Q: The target is a DUF2267 domain-containing protein from Streptomyces: MTIRRESFQAHVQERGEYQTPQEAERAARVVLALLGAHLVGTVRAELAARLPETYALILLNPLQAAEPLPPERFVRATAAWIEGATEKTALWDIGAVLSTVAAAAGDVLTREVLLQLPPGYDLLFGHPQPT

The starting design is a 71-residue minibinder: MTEEQRRRFERARRYLKSNIDYLEAYLNGEIEERGMSKETARELLRIFRDLLKEMENPRSFIRFLRRALSR

In silico complex, binder last:
């Protein structure tokens, strides 16, 4: 079963403390586009299947990346892609989005995703959740 | 600021402090970390500390987030 788009958006907005849904949507699109560039094969497809279609398409059509970014550079890249962001606000945005992704994916798939990523990304997924 | 926001904010601060404590322990040689470079740990620590510092005042932090995410 796939989480509804509205539920995904509401969770991101709540976790990120965003004033508008548009702020949450922008953060989700940027973070997922960058995440998708680091994933391949079955794991990327399985993650996409757990997300609403809009976000699934972003994961399945990643922008080209020369090589996987270490987590601190993932934060920096996120900041560069979000207008007005800094490293610390990007870190907050990443937590809001990736914790929502992890909740939608469940523990097993989330661990499989982390295995494709450079060491340290687990610290980016562990943003506090309401539950 | 609502009570729910205060609780989410406090949970976020505790999580950031936990990550900071973990990274400091790793950098001090108190724990082993599988695969993470010391450079990555130092950069993450800097960013986590910067965010935690911004969270010292919840009202200021909420305004900070809104300013940074303007349309």
């Amino acid at each position: 079963m796939t989480i509804r788009r509205e539920s995904f958006q509401a969770h991101v907005q709540e976790r990120g403390e965003y004033q508008t849904p548009q702020e949450a949507e922008r953060a989700a699109r940027v973070v997922l586009a960058l995440l998708g560039a680091h994933l391949v094969g079955t794991v990327r497809a399985e993650l996409a299947a757990r997300l609403p279609e809009t976000y699934a398409l972003i994961l399945l059509n990643p922008l080209q990346a020369a090589e996987p970014l270490p987590p601190e550079r993932f934060v920096r890249a996120t900041a560069a892609w979000i207008e007005g962001a800094t490293e610390k606000t990007a870190l907050w945005d990443i937590g809001a989005v990736l914790s929502t992704v992890a909740a939608a994916a469940g523990d097993v798939l989330t661990r499989e995703v982390l295995l494709q990523l450079p060491p340290g990304y687990d610290l980016l997924f562990g943003h506090p959740q309401p539950t | 600021m609502t009570e729910e926001q205060r609780r989410r904010f406090e949970r976020a601060r505790r999580y950031l402090k936990s990550n900071i404590d973990y990274l400091e322990a790793y950098l001090n040689g108190e724990i082993e970390e599988r695969g993470m470079s010391k450079e990555t740990a130092r950069e993450l620590l800097r960013i986590f500390r910067d965010l935690l510092k911004e969270m010292e005042n919840p009202r200021s932090f909420i305004r900070f987030l809104r300013r940074a995410l303007s349309r």

Where do they meet?

A: The binder's three helices cover a site with hydrophobic target residues, including V75, L91, W92 and L123, and charged ones such as E14, E17, E87 and K88. All structures and outcomes here are computed predictions, with nothing measured in an assay.

Q: The first round changes the binder by R8E/A12K/D50N. R8 forms salt bridges with the target's E14 and E17, A12 rests on W92, and D50 on K88. What happens?

A: The variant underperforms in silico. E8 hardly reaches E17, while K12 pairs with it and N50 stays against K88. An acid facing two target glutamates may be unfavorable, but the three changes cannot be separated.

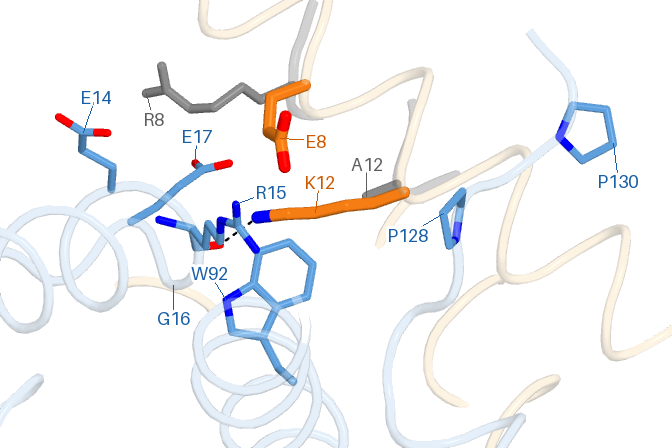
A12K and R8E near the target's E14, E17 and W92, with old side chains gray, new ones orange and target residues blue. Throughout, dashed lines are the polar contacts of just the one model drawn; only those that persist from model to model count as bonds in the text.

Q: What about Y15L/R34Y/D50F? The binder's Y15 hydrogen-bonds to the target backbone at L123 and G126 and lies against H127, loop residue R34 grazes P119, and D50 touches K88.

A: By the model, this is far less likely to bind, and no reliable pose emerges. Leucine lacks tyrosine's hydroxyl, which is one possible cause.

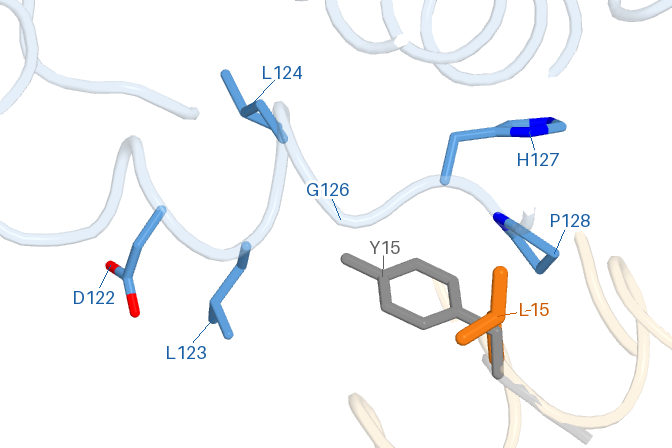
Y15L overlaid on the earlier pose, near the target's L123, G126 and H127.

Q: In binder helix 2, F48 sits against the target's L91 and L123. How does F48Y fare?

A: It underperforms badly in silico. The binder shifts, and Y48 keeps L91 but loses L123. The added hydroxyl probably fits poorly between two leucines that offer it no polar partner.

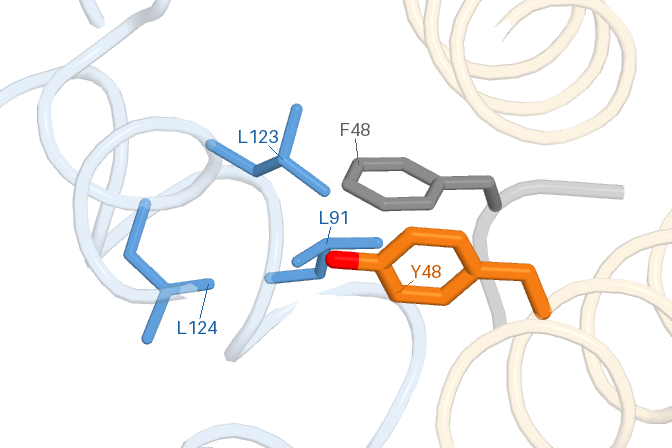
F48Y beside the target's L91, L123 and L124.

Q: And F48Y/L51V/R66E? Besides F48's leucine contacts, this involves L51, which touches the target's K88, L91 and W92, and R66, which touches Q19.

A: Binding is much less likely, by the model, with no dependable pose. F48Y is costly alone, so this says little about the other two.

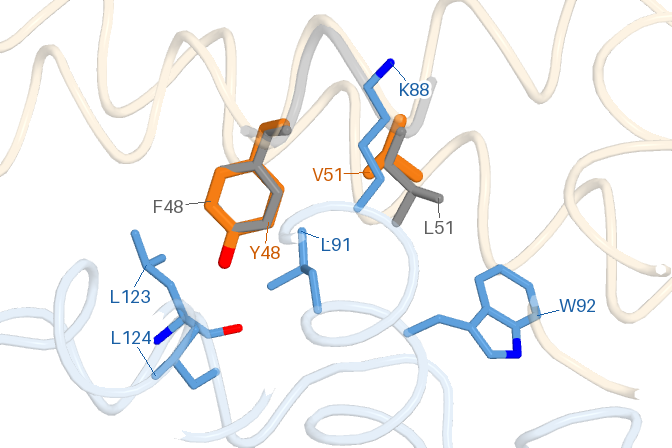
F48Y and L51V with the target's K88, L91, W92 and L123.

Q: Next is R8T, at the helix 1 arginine that pairs with the target's E14 and E17.

A: It outperforms the start in silico and becomes the working design. T8 hydrogen-bonds to E17 and nestles against R15 and W92. A compact side chain near the tryptophan seems to be worth more than the salt bridges.

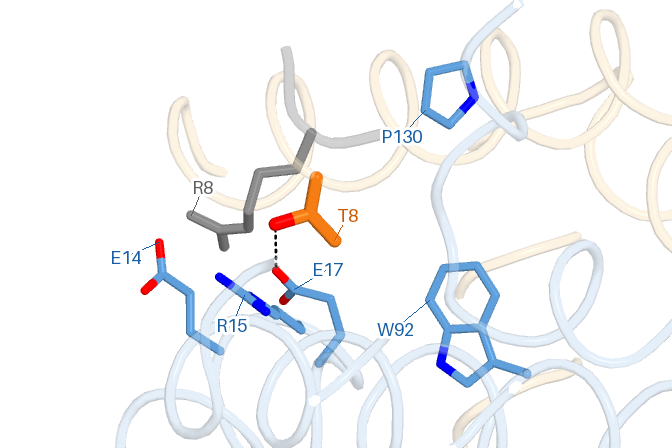
R8T among the target's E14, R15, E17 and W92.

Q: The binder's I47 lies against the target's V75, E87 and L91. What does I47K do?

A: The variant is far less likely to bind, by the model, and has no trustworthy pose. Lysine could in principle pair with E87, but burying its charge beside valine and leucine probably costs too much.

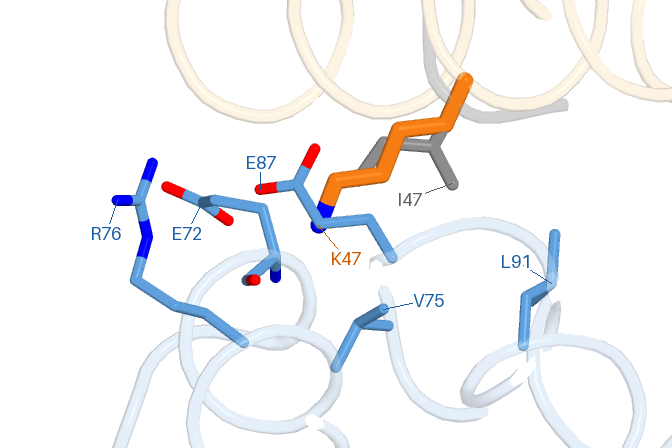
I47K overlaid on the earlier pose, near the target's V75, E87 and L91.

Q: Then comes R46S/I47Y/E54K, all in helix 2. R46 pairs with the target's E87 while lying near R76, I47 touches V75, E87 and L91, and E54 pairs with K88.

A: It underperforms heavily in silico, leaving the pose uncertain. Tyrosine may crowd I47's space, and K54 would face another lysine, but neither effect is isolated.

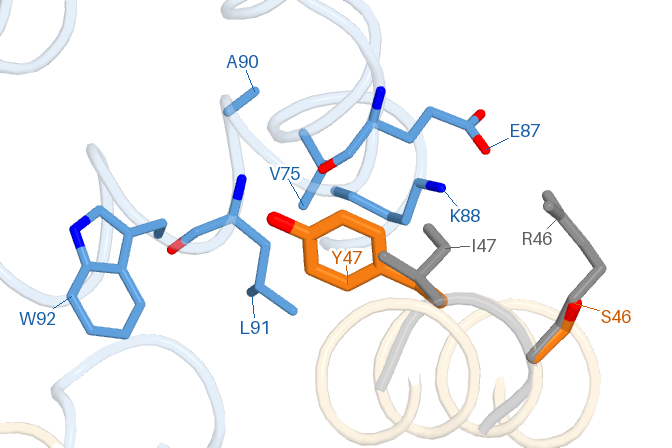
I47Y and R46S overlaid on the earlier pose, near the target's V75, E87 and L91.

Q: What of E4L? The binder's E4 touches the target's E14 and is close to E17, all three being acids.

A: By the model, binding becomes far less likely. L4 only brushes those glutamates, and the binder's L51 loses K88. Removing a like charge would ordinarily help, so the contacts leave this drop unexplained.

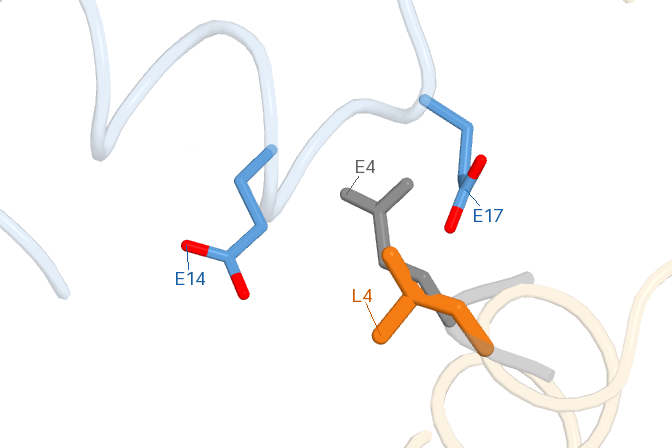
E4L beside the target's E14 and E17.

Q: D50E lengthens the binder acid that rests on the target's K88. The result?

A: It outperforms the working design in silico and is carried forward with R8T. E50 lies near the target's E87, a like charge, so the contacts offer no explanation. Glutamate's greater helix preference might contribute.

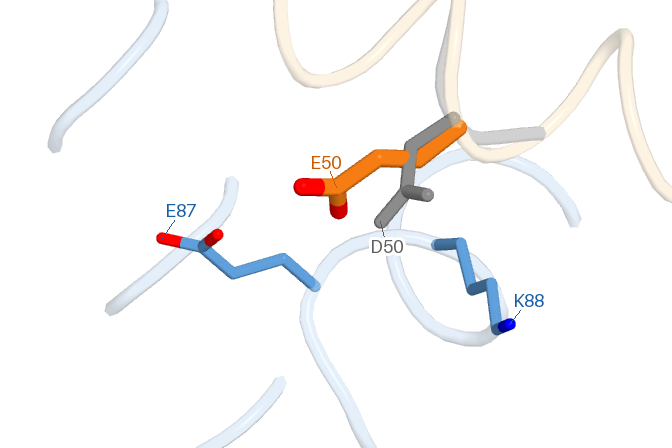
D50E with the target's E87 and K88.

Q: The binder's T8 hydrogen-bonds to the target's E17 and touches W92. What about T8V?

A: The two are about level in silico, and threonine stays. Valine keeps both neighbors without the hydrogen bond, suggesting that the small branched shape matters more than the hydroxyl.

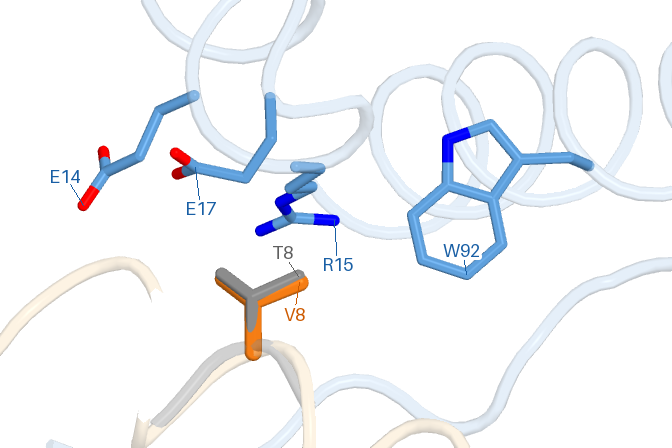
T8V near the target's E17 and W92.

Q: How about Q5L/Y15H/R71N? The binder's Q5 skims the target's E17, Y15 bonds to L123's backbone and touches G126, and the terminal R71 is near R26.

A: This is much less likely to bind, by the model. H15 bonds to H127's backbone instead, L5 touches E17, N71 grazes E83, and L51 loses W92. Histidine may be too short to reach L123, though the other changes could share the cost.

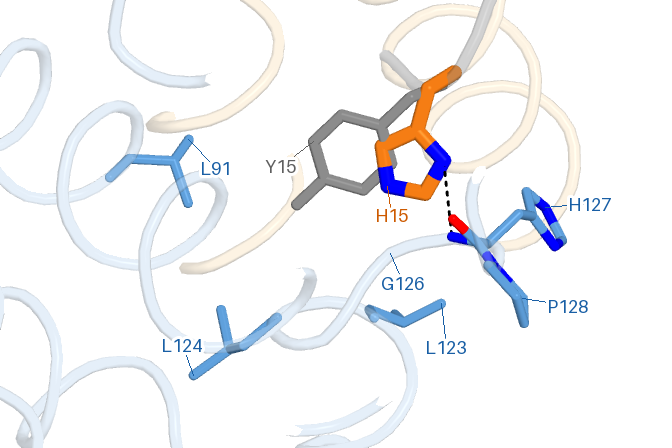
Y15H near the target's L123, G126 and H127.

Q: Now F9M/R46K/A68I. The binder's F9 and A68 have no stable target contact, and R46 sits between an attractive E87 and a repulsive R76.

A: The trio outperforms in silico, and all three changes join the working design. M9 and K46 make no lasting contact, but I68 reaches the target's Y18, T89 and W92, and the binder's R71 gains a salt bridge to E23. Extra packing by helix 3 is a plausible reason, though no single change can be credited.

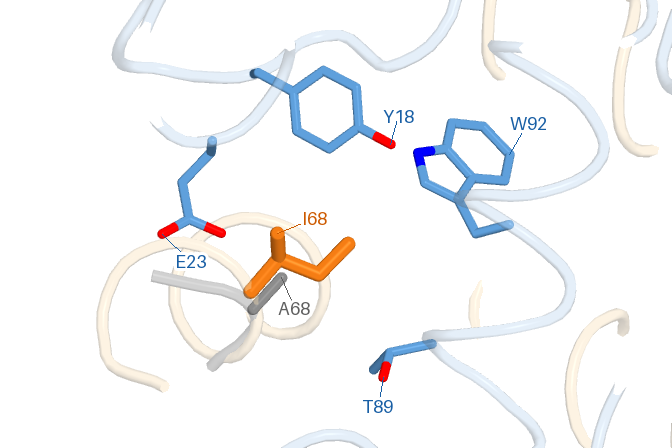
A68I with the target's Y18, E23, T89 and W92.

Q: What follows from Q5Y/E54K/F61G? Q5 touches the target's E17, E54 pairs with K88, and F61 lies on W92.

A: A large underperformance in silico, without a credible pose. Glycine removes an aromatic contact and may loosen helix 3, while K54 would turn attraction into repulsion. Their shares are unknown.

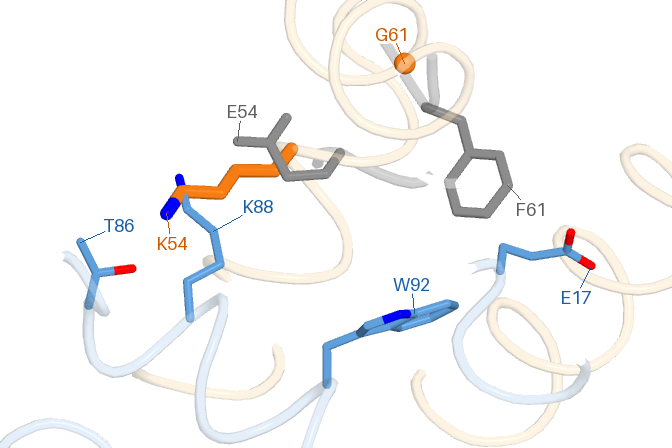
E54K and F61G overlaid on the earlier pose, near the target's K88 and W92.

Q: L51H replaces the binder leucine that touches the target's K88, L91 and W92. How does it compare?

A: The model makes it far less likely to bind. H51 retains only K88, and the binder's I47 loses L91 too. A polar ring apparently cannot fill this hydrophobic spot as leucine does.

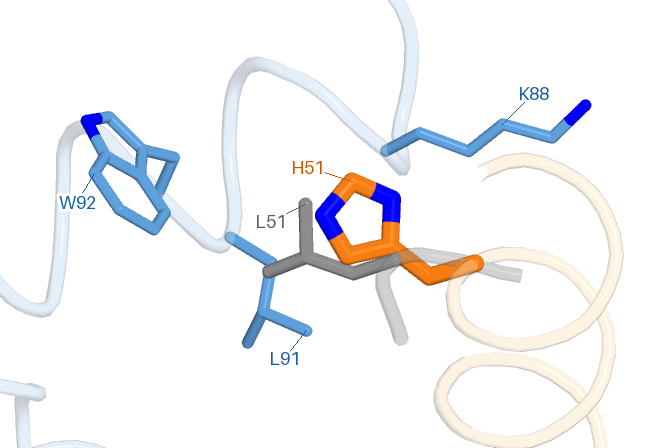
L51H beside the target's K88, L91 and W92.

Q: E50 now only skims the target's K88. What does reverting it, E50D, do?

A: It makes little difference in silico, so E50 remains. Aspartate skims K88 too. Glutamate's earlier advantage may therefore be fragile or depend on the surrounding sequence.

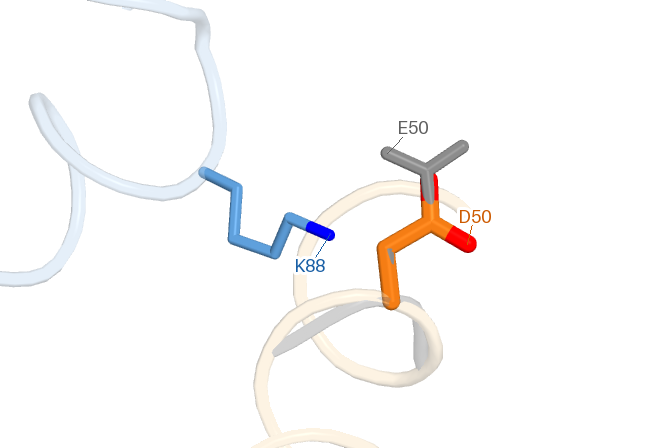
E50D near the target's K88.

Q: And R11N/A12K/F64Y? The binder's R11 touches the target's H127, A12 touches W92, and F64 spans K88, T89 and W92.

A: It underperforms by a wide margin in silico. The binder moves, N11 loses H127, and Y64 keeps only T89. K12 still touches W92, but T8 no longer does. Larger, more polar residues may disturb packing around the tryptophan, though none is tested alone.

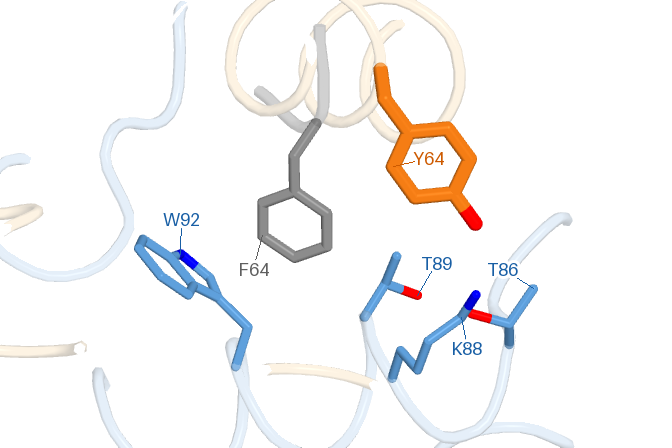
F64Y with the target's K88, T89 and W92.

Q: Near the end of helix 3, L69 touches the target's Q19. What about L69A?

A: By the model, it is about as likely to bind, and leucine stays. Alanine still reaches Q19, so bulk seems unnecessary here.

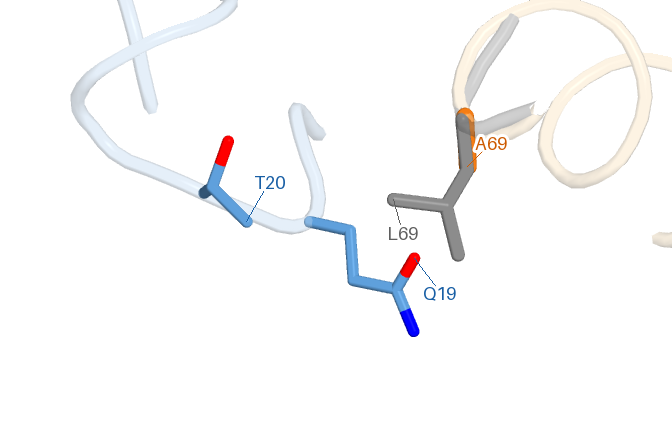
L69A beside the target's Q19 and T20.

Q: R34A trims the binder loop residue that grazes the target's P119. Any effect?

A: Performance in silico is essentially unchanged, and R34 is kept. Alanine grazes P119 as well, consistent with a peripheral position.

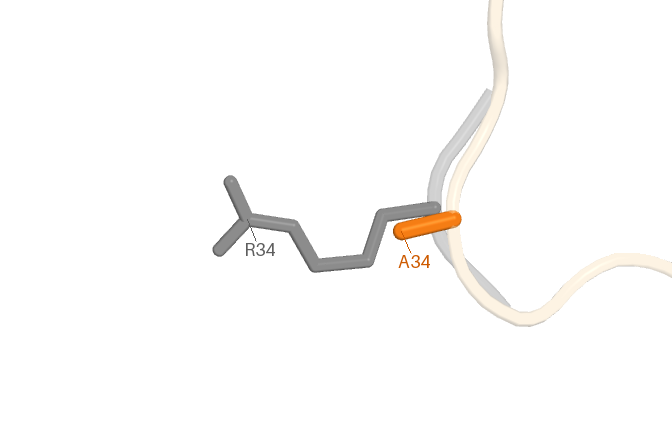
R34A, with no target residue close enough to be drawn.

Q: What about Y15L alone? Y15 bonds to the target backbone at L123 and lies against G126 and H127.

A: It is far less likely to bind, by the model. L15 touches only G126, and the binder's T8 loses W92. Tyrosine's ring and hydroxyl both appear useful against this loop, which would also fit the earlier leucine and histidine variants.

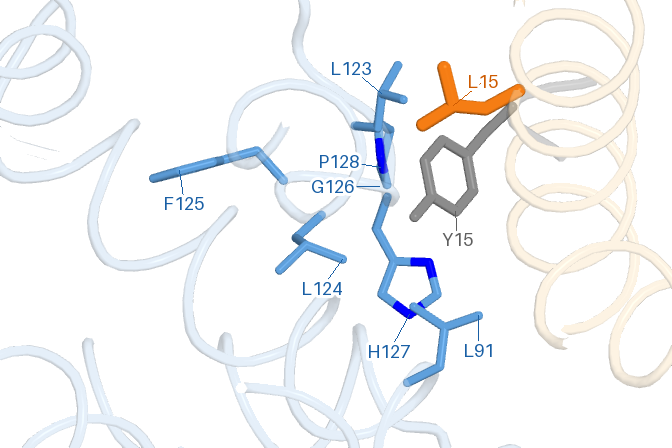
Y15L near the target's L123, G126 and H127.

Q: Which design comes out best overall?

A: The one carrying R8T/F9M/R46K/D50E/A68I, which far outperforms the start in silico and has a confidently predicted interface.

Its sequence is: MTEEQRRTMERARRYLKSNIDYLEAYLNGEIEERGMSKETARELLKIFRELLKEMENPRSFIRFLRRILSR

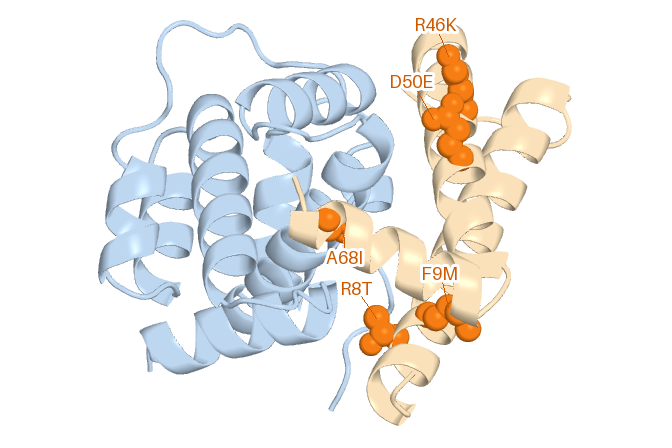
The final complex, with the target pale blue, the binder pale orange and the side chains that differ from the start as orange spheres.

Q: What does this target want from a binder?

A: The predictions favor a hydrophobic helix 2 face, with I47, F48 and L51 covering the target's V75, L91, W92 and L123. They favor tyrosine at binder position 15, bonded to L123's backbone, and a small branched residue at 8, beside W92. E4 is also preferred over leucine, for unclear reasons.

With less certainty, because their changes come in groups, they favor A12, F61, F64 and I68 around the target's W92, and E54 opposite K88. Binder positions 34 and 69 tolerate alanine, and 50 accepts either acid in the best design.

The changes to avoid, by the model, are shortening Y15 and adding charge or polarity at 47, 48 or 51, where even one hydroxyl carries a large predicted cost.